A nanobody against an arginine-rich face of a ribonuclease P protein

An arginine on an exposed strand marked this site on the protein component of ribonuclease P from Actinomycetes. It offered a binder three things at once: a positive charge, a long side chain to lie against, and a backbone open to hydrogen bonding. The binder was a nanobody of 112 residues. The structures and binding effects described here all came from computation, and none from experiment.

Target sequence: MLPAGNRLRRSQDFTLAVRRGRRAGRPLLVVYLYPGPAAEPSAPGHAARCDRSDSHPHAVENRELPPRAGFVVSKAIGGAVVRNRVKRRLRHLVRECLDQLPRGSLLVVRALPAAANASYQELAADLDAALRRLLSPKRQGRSA

Starting nanobody: EVQLVESGGGLVQAGGSLRLSCVASGITLEDNTMAWYRQPPGNERDWVATIFDDKIYYADSVKGRFTVSRDNAKNTLYLQMNSLEPEDTATYYCWDALYDIWGQGTLVTVSS

Structure prediction before any mutation:
């Protein structure tokens, strides 16, 4: 179960992640990651606002927010029991990788119908592959 | 803009075969998760199959009878349907997982 501070709840935040985030499709799931301002390296975006304080990070306010994750599990996956099981497994998997996510980021994991019959290990592998792609500009991702 | 166009539906007798095509534009099929769904008359959409790269998953109701394939040069996804049964009568849709885009559908009618 995700801690309350790591739960994405508002529809506009889901929309933001899906529309503005990077995306990676896997056979069992699709992952959307909107890195948010805190995920960007300390940009000197506010440095031009200060005549002498060139190193102070005015742009880091959202770094204080934890990453937040949300899940989309459609009726196409199955009945309510199946959907709840898939959602619970995905929450557990994302909880185990929260430390990899940029602070302030928004993550959305959409389960696809094949996820209903997938093993926990298959779901984990697809999530890991998607996150490695989304967290790296290229194949610089972490080996598992 | 991503667009998906299905074709190849029609009337076929039970036991027969039919091949559906889904031509994609605005996106390549490589490195993209694609799926086939179907909607029987008066019913909800049912998942049929998913493909990503080498991995293909099928609904239990179609395993062994349906085969998904892809032609990257034509940017086209195929659904080969064999041993068709009247219960396979439906409008068949192609779906793109990354953008959540559906095609218009193609009707398949299987007569006894």
């Amino acid at each position: 179960m995700l801690p309350a501070g790591n739960r994405l709840r508002r529809s506009q935040d889901f929309t933001l992640a899906v529309r503005r985030g990077r995306r990676a499709g896997r056979p069992l799931l699709v992952v959307y990651l909107y890195p948010g301002p805190a995920a960007e390296p300390s940009a000197p975006g506010h440095a031009a606002r200060c005549d002498r304080s060139d190193s102070h990070p005015h742009a880091v306010e959202n770094r204080e927010l934890p990453p937040r994750a949300g899940f989309v599990v459609s009726k196409a996956i199955g009945g309510a029991v199946v959907r709840n099981r898939v959602k619970r497994r995905l929450r557990h998997l994302v909880r185990e990788c929260l430390d990899q996510l940029p602070r302030g980021s928004l993550l959305v994991v959409r389960a696809l119908p094949a996820a209903a019959n997938a093993s926990y290990q298959e779901l984990a592998a697809d999530l890991d592959a998607a996150l490695r792609r989304l967290l790296s500009p290229k194949r610089q991702g972490r080996s598992a | 803009e991503v667009q998906l166009v299905e074709s190849g539906g029609g009337l076929v007798q039970a036991g027969g075969s039919l091949r559906l095509s889904c031509v994609a534009s605005g996106i390549t099929l490589e490195d993209n998760t694609m799926a086939w769904y179907r909607q029987p008359p008066g019913n909800e959409r049912d998942w049929v199959a998913t493909i990503f790269d080498d991995k293909i998953y099928y609904a239990d109701s179609v395993k062994g009878r349906f085969t998904v394939s892809r032609d990257n040069a034509k940017n086209t996804l195929y659904l080969q349907m064999n041993s068709l049964e009247p219960e396979d009568t439906a409008t068949y849709y192609c779906w793109d997982a990354l953008y959540d885009i559906w095609g218009q559908g193609t009707l398949v009618t299987v007569s006894s």

Both chains are numbered sequentially, without an antibody numbering scheme. The arginine was the target's Arg23, on a strand that ran through Ala24, Gly25 and Arg26 into a loop at Pro27 and Leu28. Nearby lay the target's nonpolar Leu112, Pro113 and Ala114.

In the starting model, the binder's CDR3 met Arg23 through Leu98 and Tyr99, and Thr33 of CDR1 hydrogen-bonded to the backbone of target Arg26. Phe52 and Tyr57 of CDR2 covered target Pro27, while Trp47 of the framework and Trp95 of CDR3 lay on the nonpolar patch. Each variant was built on the best design so far, called the baseline, and compared with it.

Thr50Tyr in CDR2, together with Ala97Val in CDR3, came out far behind in the prediction. Thr50 had only grazed target Pro27, and Ala97 had rested on target Leu112. The variant could not be placed on the target with confidence. Both changes added bulk, so crowding was plausible, but neither could be singled out.

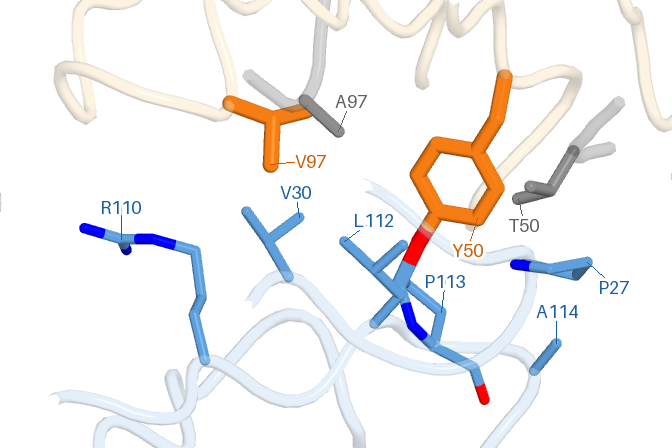
Thr50Tyr and Ala97Val near target Pro27 and Leu112, with old side chains in gray, new ones in orange and target residues in blue. Here and below, any dashes link polar atoms that lie close in one sampled model; only those that persist from model to model count as bonds in the text.

Asp31Gly, in CDR1, was computed to be strongly favorable and gave a new baseline. Position 31 had only a marginal contact with target Arg133 before and after, so the contacts did not explain the gain. Glycine can adopt backbone angles that other residues resist, and it may have let the loop settle more easily.

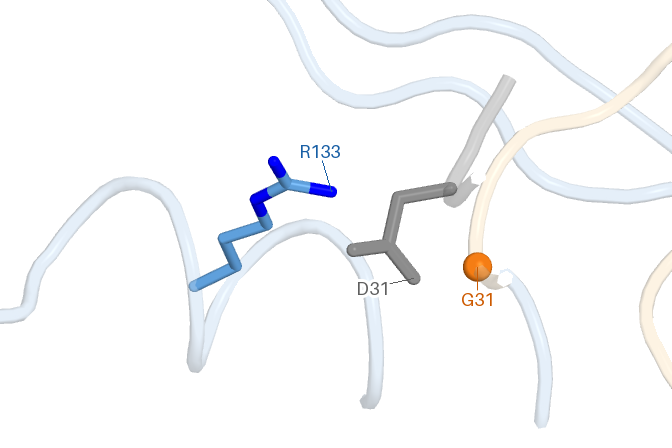
Asp31Gly beside target Arg133.

Thr33Tyr with Leu98Lys underperformed badly in silico. In the baseline, Thr33 hydrogen-bonded to the backbone of target Gly25 and Arg26, and Leu98 lay against target Arg23 while bonding to it through its own backbone. No reliable binding mode emerged. A large ring may not have fitted so near the strand, and lysine would have brought positive charge to an already positive surface. The baseline stood.

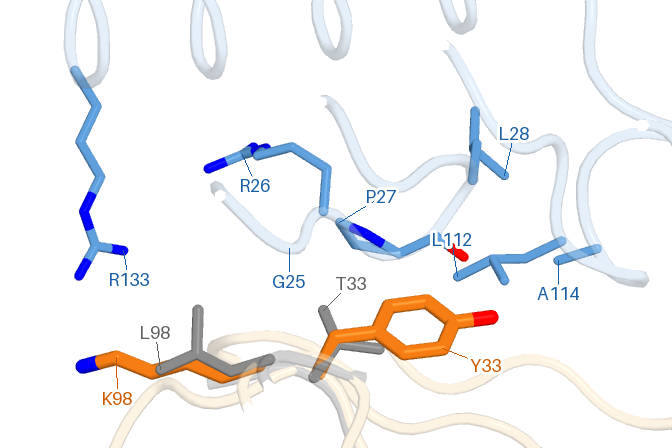
Thr33Tyr and Leu98Lys, overlaid on the baseline pose, with target Gly25, Arg26 and Arg133.

Thr33Ser and Tyr99Glu together were expected to hurt greatly. Serine kept the hydroxyl of Thr33 but lacked the methyl group that may have helped seat it against target Arg26, and Tyr99 had merely brushed target Arg23. The complex had no dependable model, which left the responsibility unresolved, and both changes were dropped.

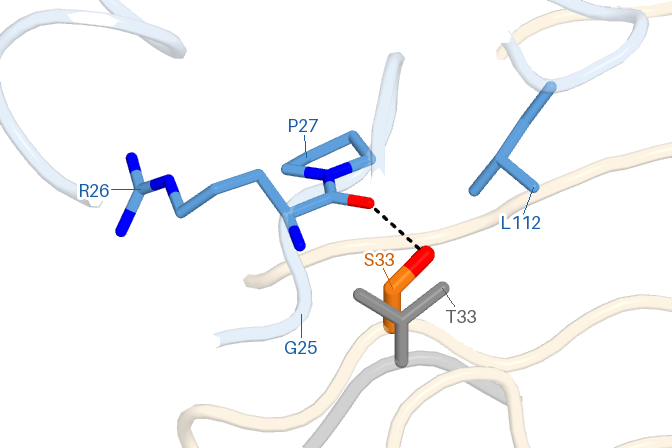
Thr33Ser with target Gly25, Arg26 and Pro27.

With Phe52Trp, Trp95Glu and Leu98Tyr, the modelled interaction became much weaker. These changes disturbed three contacts: Phe52 on target Arg26 and Pro27, Trp95 on target Leu112, and Leu98 on target Arg23. The position of the binder became uncertain. A carboxylate is a poor partner for leucine, although either new ring could also have interfered. None of the three was kept.

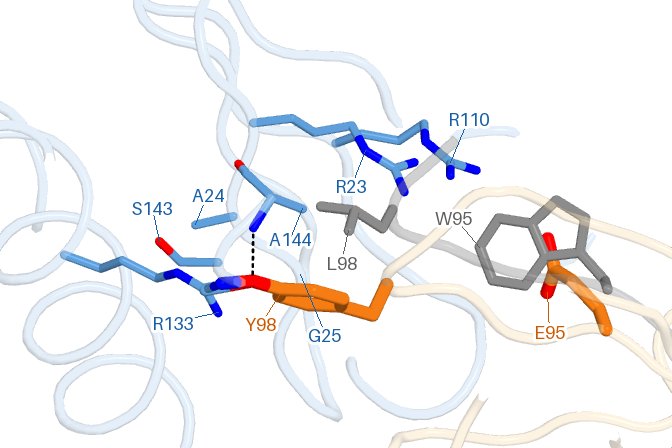
Trp95Glu and Leu98Tyr among target Arg23, Arg110 and Arg133.

Ile56Thr and Leu98Glu came out ahead in the prediction, and both entered the baseline. Position 56, in CDR2, had no persistent contact in either form. Glu98 kept the backbone hydrogen bond to target Arg23, added a hydrogen bond to the backbone of target Gly25, and formed a salt bridge with target Arg133. Elsewhere in the binder, Ala97 gained a backbone bond to Arg23 and Asp100 came to rest against that arginine, while Thr33 lost its bond to target Arg26. A polar residue plausibly suited this spot between arginines better than leucine, though the two changes were not tested apart.

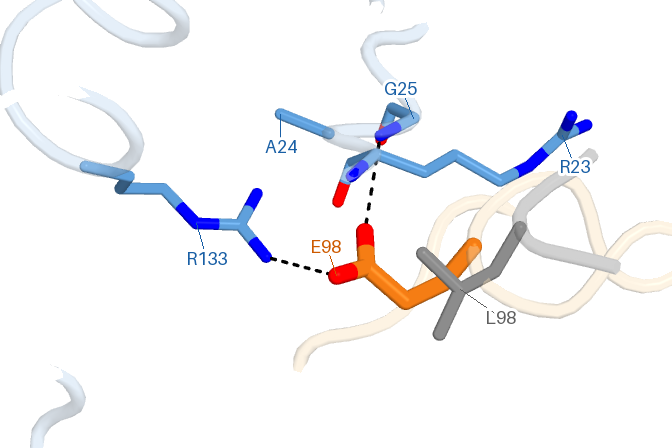
Leu98Glu with target Arg23, Gly25 and Arg133.

The combination of Asn32Asp, Thr33Ile and Ala97Val was computed to be highly unfavorable and was set aside. Asn32, in CDR1, had made no lasting contact, whereas Thr33 and Ala97 both met target Gly25, by a hydrogen bond and by packing respectively. The variant had no trustworthy pose. Isoleucine is branched like threonine but has no hydroxyl, so it may have left a target backbone group without a partner.

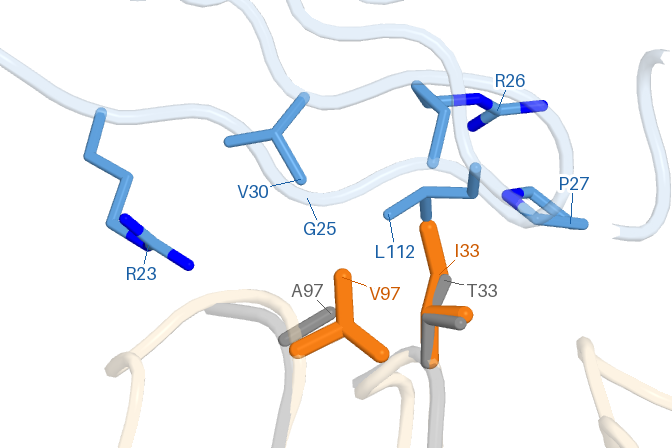
Thr33Ile and Ala97Val, overlaid on the baseline pose, with target Arg23, Gly25 and Arg26.

Tyr57Phe, Ala97Met and Glu98Ile also fell far behind in the prediction. Tyr57 had covered target Pro27 and Ala114, Ala97 had sat close against Gly25, and Glu98 had paired with Arg133. No convincing complex was found. The variant removed two polar groups and put a long side chain next to the target strand, and any of these could have mattered. The baseline remained.

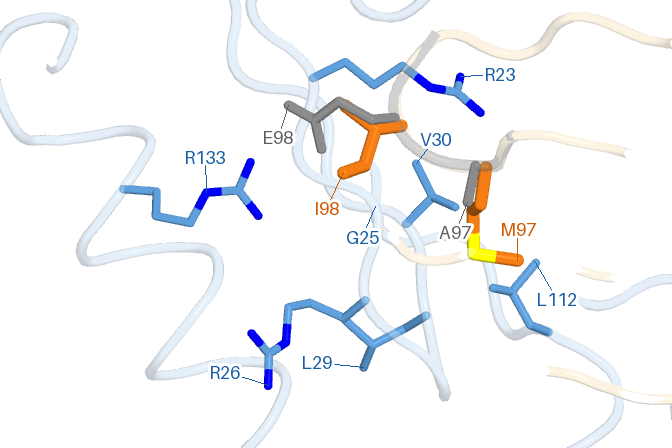
Ala97Met and Glu98Ile, overlaid on the baseline pose, with target Arg23, Gly25 and Arg133.

Phe52Leu alone made the modelled interaction much weaker and was not retained. The phenyl ring had lain on target Arg26 and Pro27. Leucine instead touched Gly25 and Arg26, and the binder adopted a different pose. Aromatic faces pack well against both proline and arginine, so the ring probably helped fix the orientation in a way that an aliphatic side chain could not.

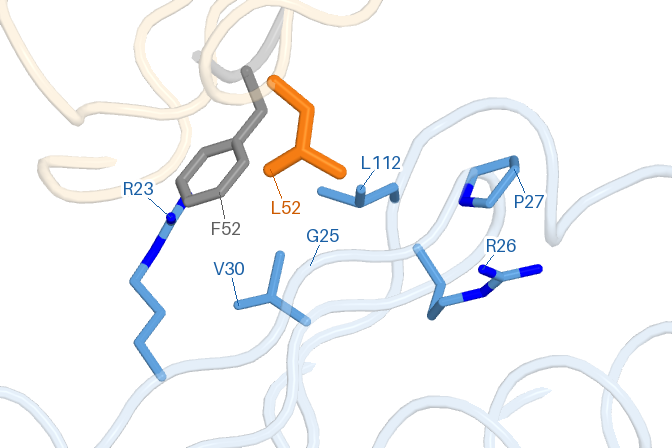
Phe52Leu, with the earlier binder overlaid on the new pose, near target Gly25, Arg26 and Pro27.

Gly31Gln was expected to hurt substantially. Neither residue held a stable contact with the target, but the binder's Thr50 lost its packing on target Pro27. Glycine had now outperformed both aspartate and glutamine in silico, which suggested an indirect effect through the shape of CDR1. Gly31 stayed.

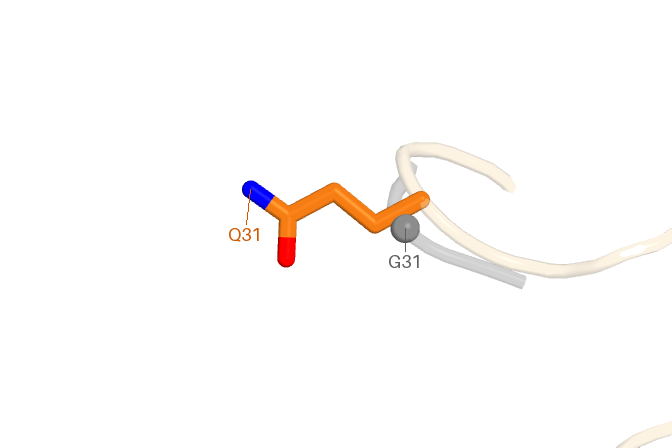
Gly31Gln, with no target residue near enough to be drawn.

Asn32Asp, Ala97Val and Tyr99Leu together outperformed the baseline in silico, and all three were carried forward. Asp32, like the asparagine, made no regular contact. Val97 preserved the backbone bond to target Arg23 and the packing on Gly25, while position 99 exchanged a faint contact with Arg23 for one with target Arg142. These small differences did not account for the gain. The comparison with the earlier variant containing Asp32 and Val97 was more informative: it pointed to Thr33Ile as the likely problem there, unless Leu99 was compensating here.

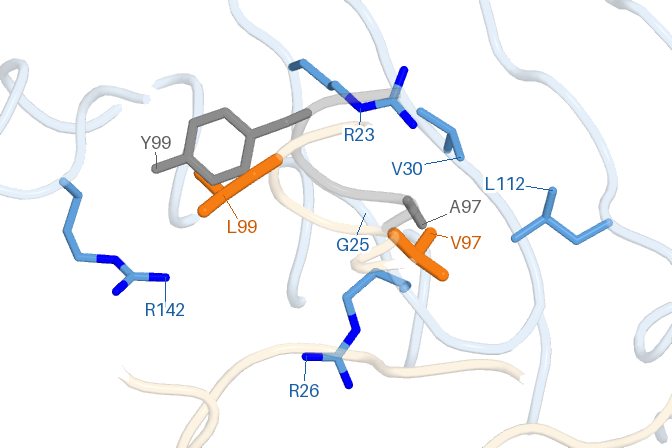
Ala97Val and Tyr99Leu with target Arg23, Gly25 and Arg142.

Leu99Trp with Asp100Ser was computed to be very unfavorable, and the baseline held. Asp100 had both packed against target Arg23 and formed a salt bridge with it. Serine hardly reached that arginine, and Trp99, which replaced a leucine that skimmed Arg142, only brushed it too. Loss of the charge pair was the likeliest cause, though the tryptophan may have contributed.

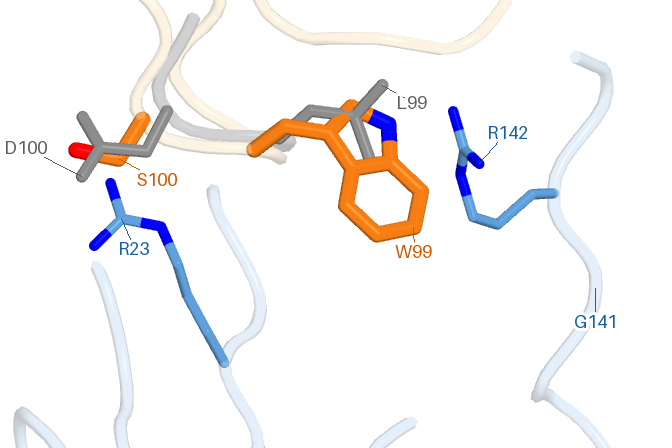
Leu99Trp and Asp100Ser with target Arg23 and Arg142.

Tyr57Val and Trp95Val underperformed by a wide margin in silico and were discarded. Tyr57 had spanned target Pro27, Leu28 and Ala114, of which valine reached only Ala114, and Val95 lost the tryptophan's contact with target Leu112. The binder shifted. Its Asp32 gained a salt bridge to Arg23, and Thr33 gained packing on Gly25 and a bond to the Arg26 backbone, but Thr33 no longer packed on Arg26 or Pro27, and Thr50 also left Pro27. The new contacts apparently could not replace the broad coverage of two rings.

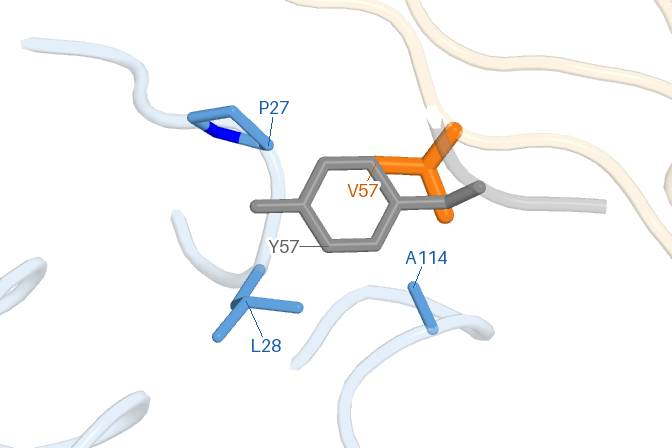
Tyr57Val with target Pro27, Leu28 and Ala114.

For Thr33Trp with Val97Ser, the modelled interaction was again much weaker. Thr33 had bonded to the backbone of target Gly25 and fitted against Arg26 and Pro27, with Val97 also resting on Gly25. The variant found no well-defined position and was dropped. Every replacement of Thr33, whether larger, smaller or less polar, had now accompanied such a result. This suggested a close fit around the threonine, although it was never changed alone.

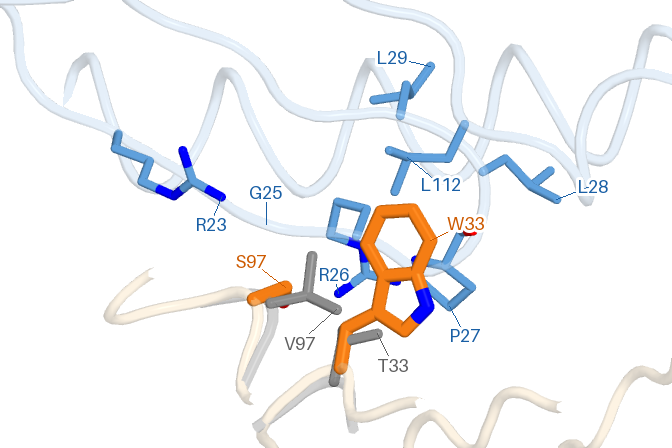
Thr33Trp and Val97Ser, overlaid on the baseline pose, with target Gly25, Arg26 and Pro27.

Glu98Asn came out about level in the prediction, so glutamate stayed. Asparagine kept the backbone bond to target Arg23 but lost both the bond to Gly25 and the salt bridge with Arg133. Those two contacts therefore seemed dispensable. The earlier gain with Leu98Glu may have owed more to polarity, or to the accompanying Ile56Thr, than to charge.

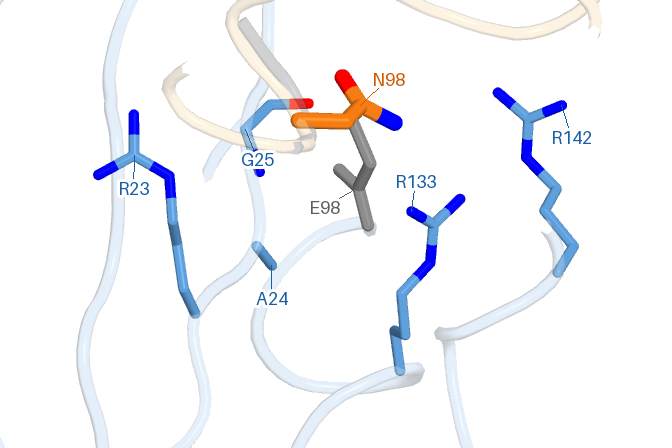
Glu98Asn with target Arg23, Gly25 and Arg133.

Leu99Glu was computed to be roughly neutral and was not adopted. Glutamate turned a glancing contact with target Arg142 into a salt bridge. That arginine lies in a loop near the end of the chain, where the cost of ordering and desolvating the pair may have cancelled its attraction.

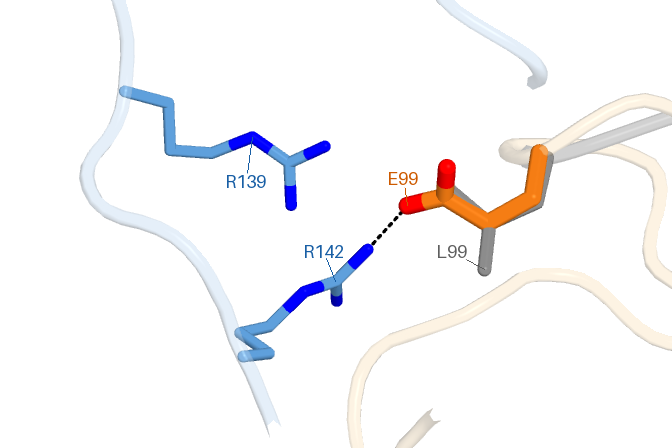
Leu99Glu with target Arg139 and Arg142.

Thr28Pro, Glu98Trp and Leu99Asp were together expected to hurt severely, and the baseline was kept. Position 28, in CDR1, had no consistent contact before or after. Trp98 retained the backbone bond to target Arg23 and packed on Ala24 and Arg133, giving up the other polar contacts of glutamate, while Asp99 made only slight contact with Arg23. Since asparagine had been tolerated without those polar contacts, the bulk of tryptophan or a loop distorted by proline seemed more plausible causes than their loss.

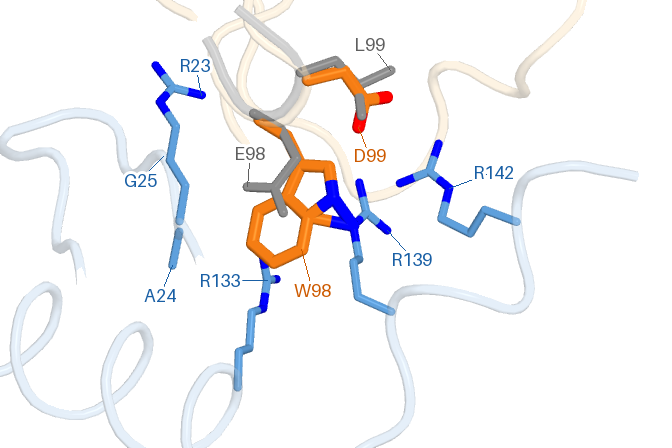
Glu98Trp and Leu99Asp with target Arg23, Ala24 and Arg133.

The best design overall carried Asp31Gly, Asn32Asp, Ile56Thr, Ala97Val, Leu98Glu and Tyr99Leu. It came out far ahead of the starting nanobody in the prediction, and its interface was modelled with confidence.

Its sequence: EVQLVESGGGLVQAGGSLRLSCVASGITLEGDTMAWYRQPPGNERDWVATIFDDKTYYADSVKGRFTVSRDNAKNTLYLQMNSLEPEDTATYYCWDVELDIWGQGTLVTVSS

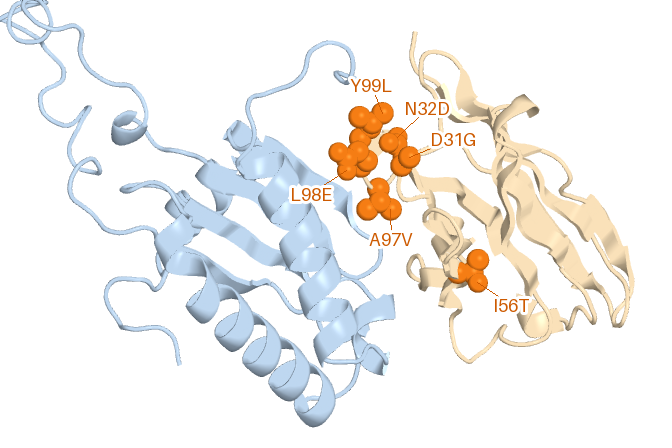
The whole complex, with the target in pale blue, the binder in pale orange and the side chains that differ from the start as orange spheres.

The predictions favored a binder that gripped the target strand with polar groups and covered the adjoining surface with rings. Target Arg23 received backbone hydrogen bonds from binder positions 97 and 98 and a salt bridge from Asp100, while Thr33 bonded to the backbone of target Gly25. Position 97 suited a compact residue such as alanine or valine, and position 98 a polar one such as glutamate or asparagine. Among the binder's rings, Phe52 and Tyr57 covered target Pro27, Trp95 covered Leu112, and Trp47, which was never varied, covered Pro113 and Ala114. Glycine was preferred at position 31, despite making no steady contact.

The clearest changes to avoid, according to the predictions, were a side chain at position 31 and loss of the ring at 52. Variants with several changes also argued against replacing Thr33 or Asp100, shrinking Tyr57 and Trp95, or putting bulky or positive residues at 98. Although the surface was rich in arginine, salt bridges to target Arg133 and Arg142 brought little computed benefit, and a close fit along the strand and over Pro27 appeared to matter more.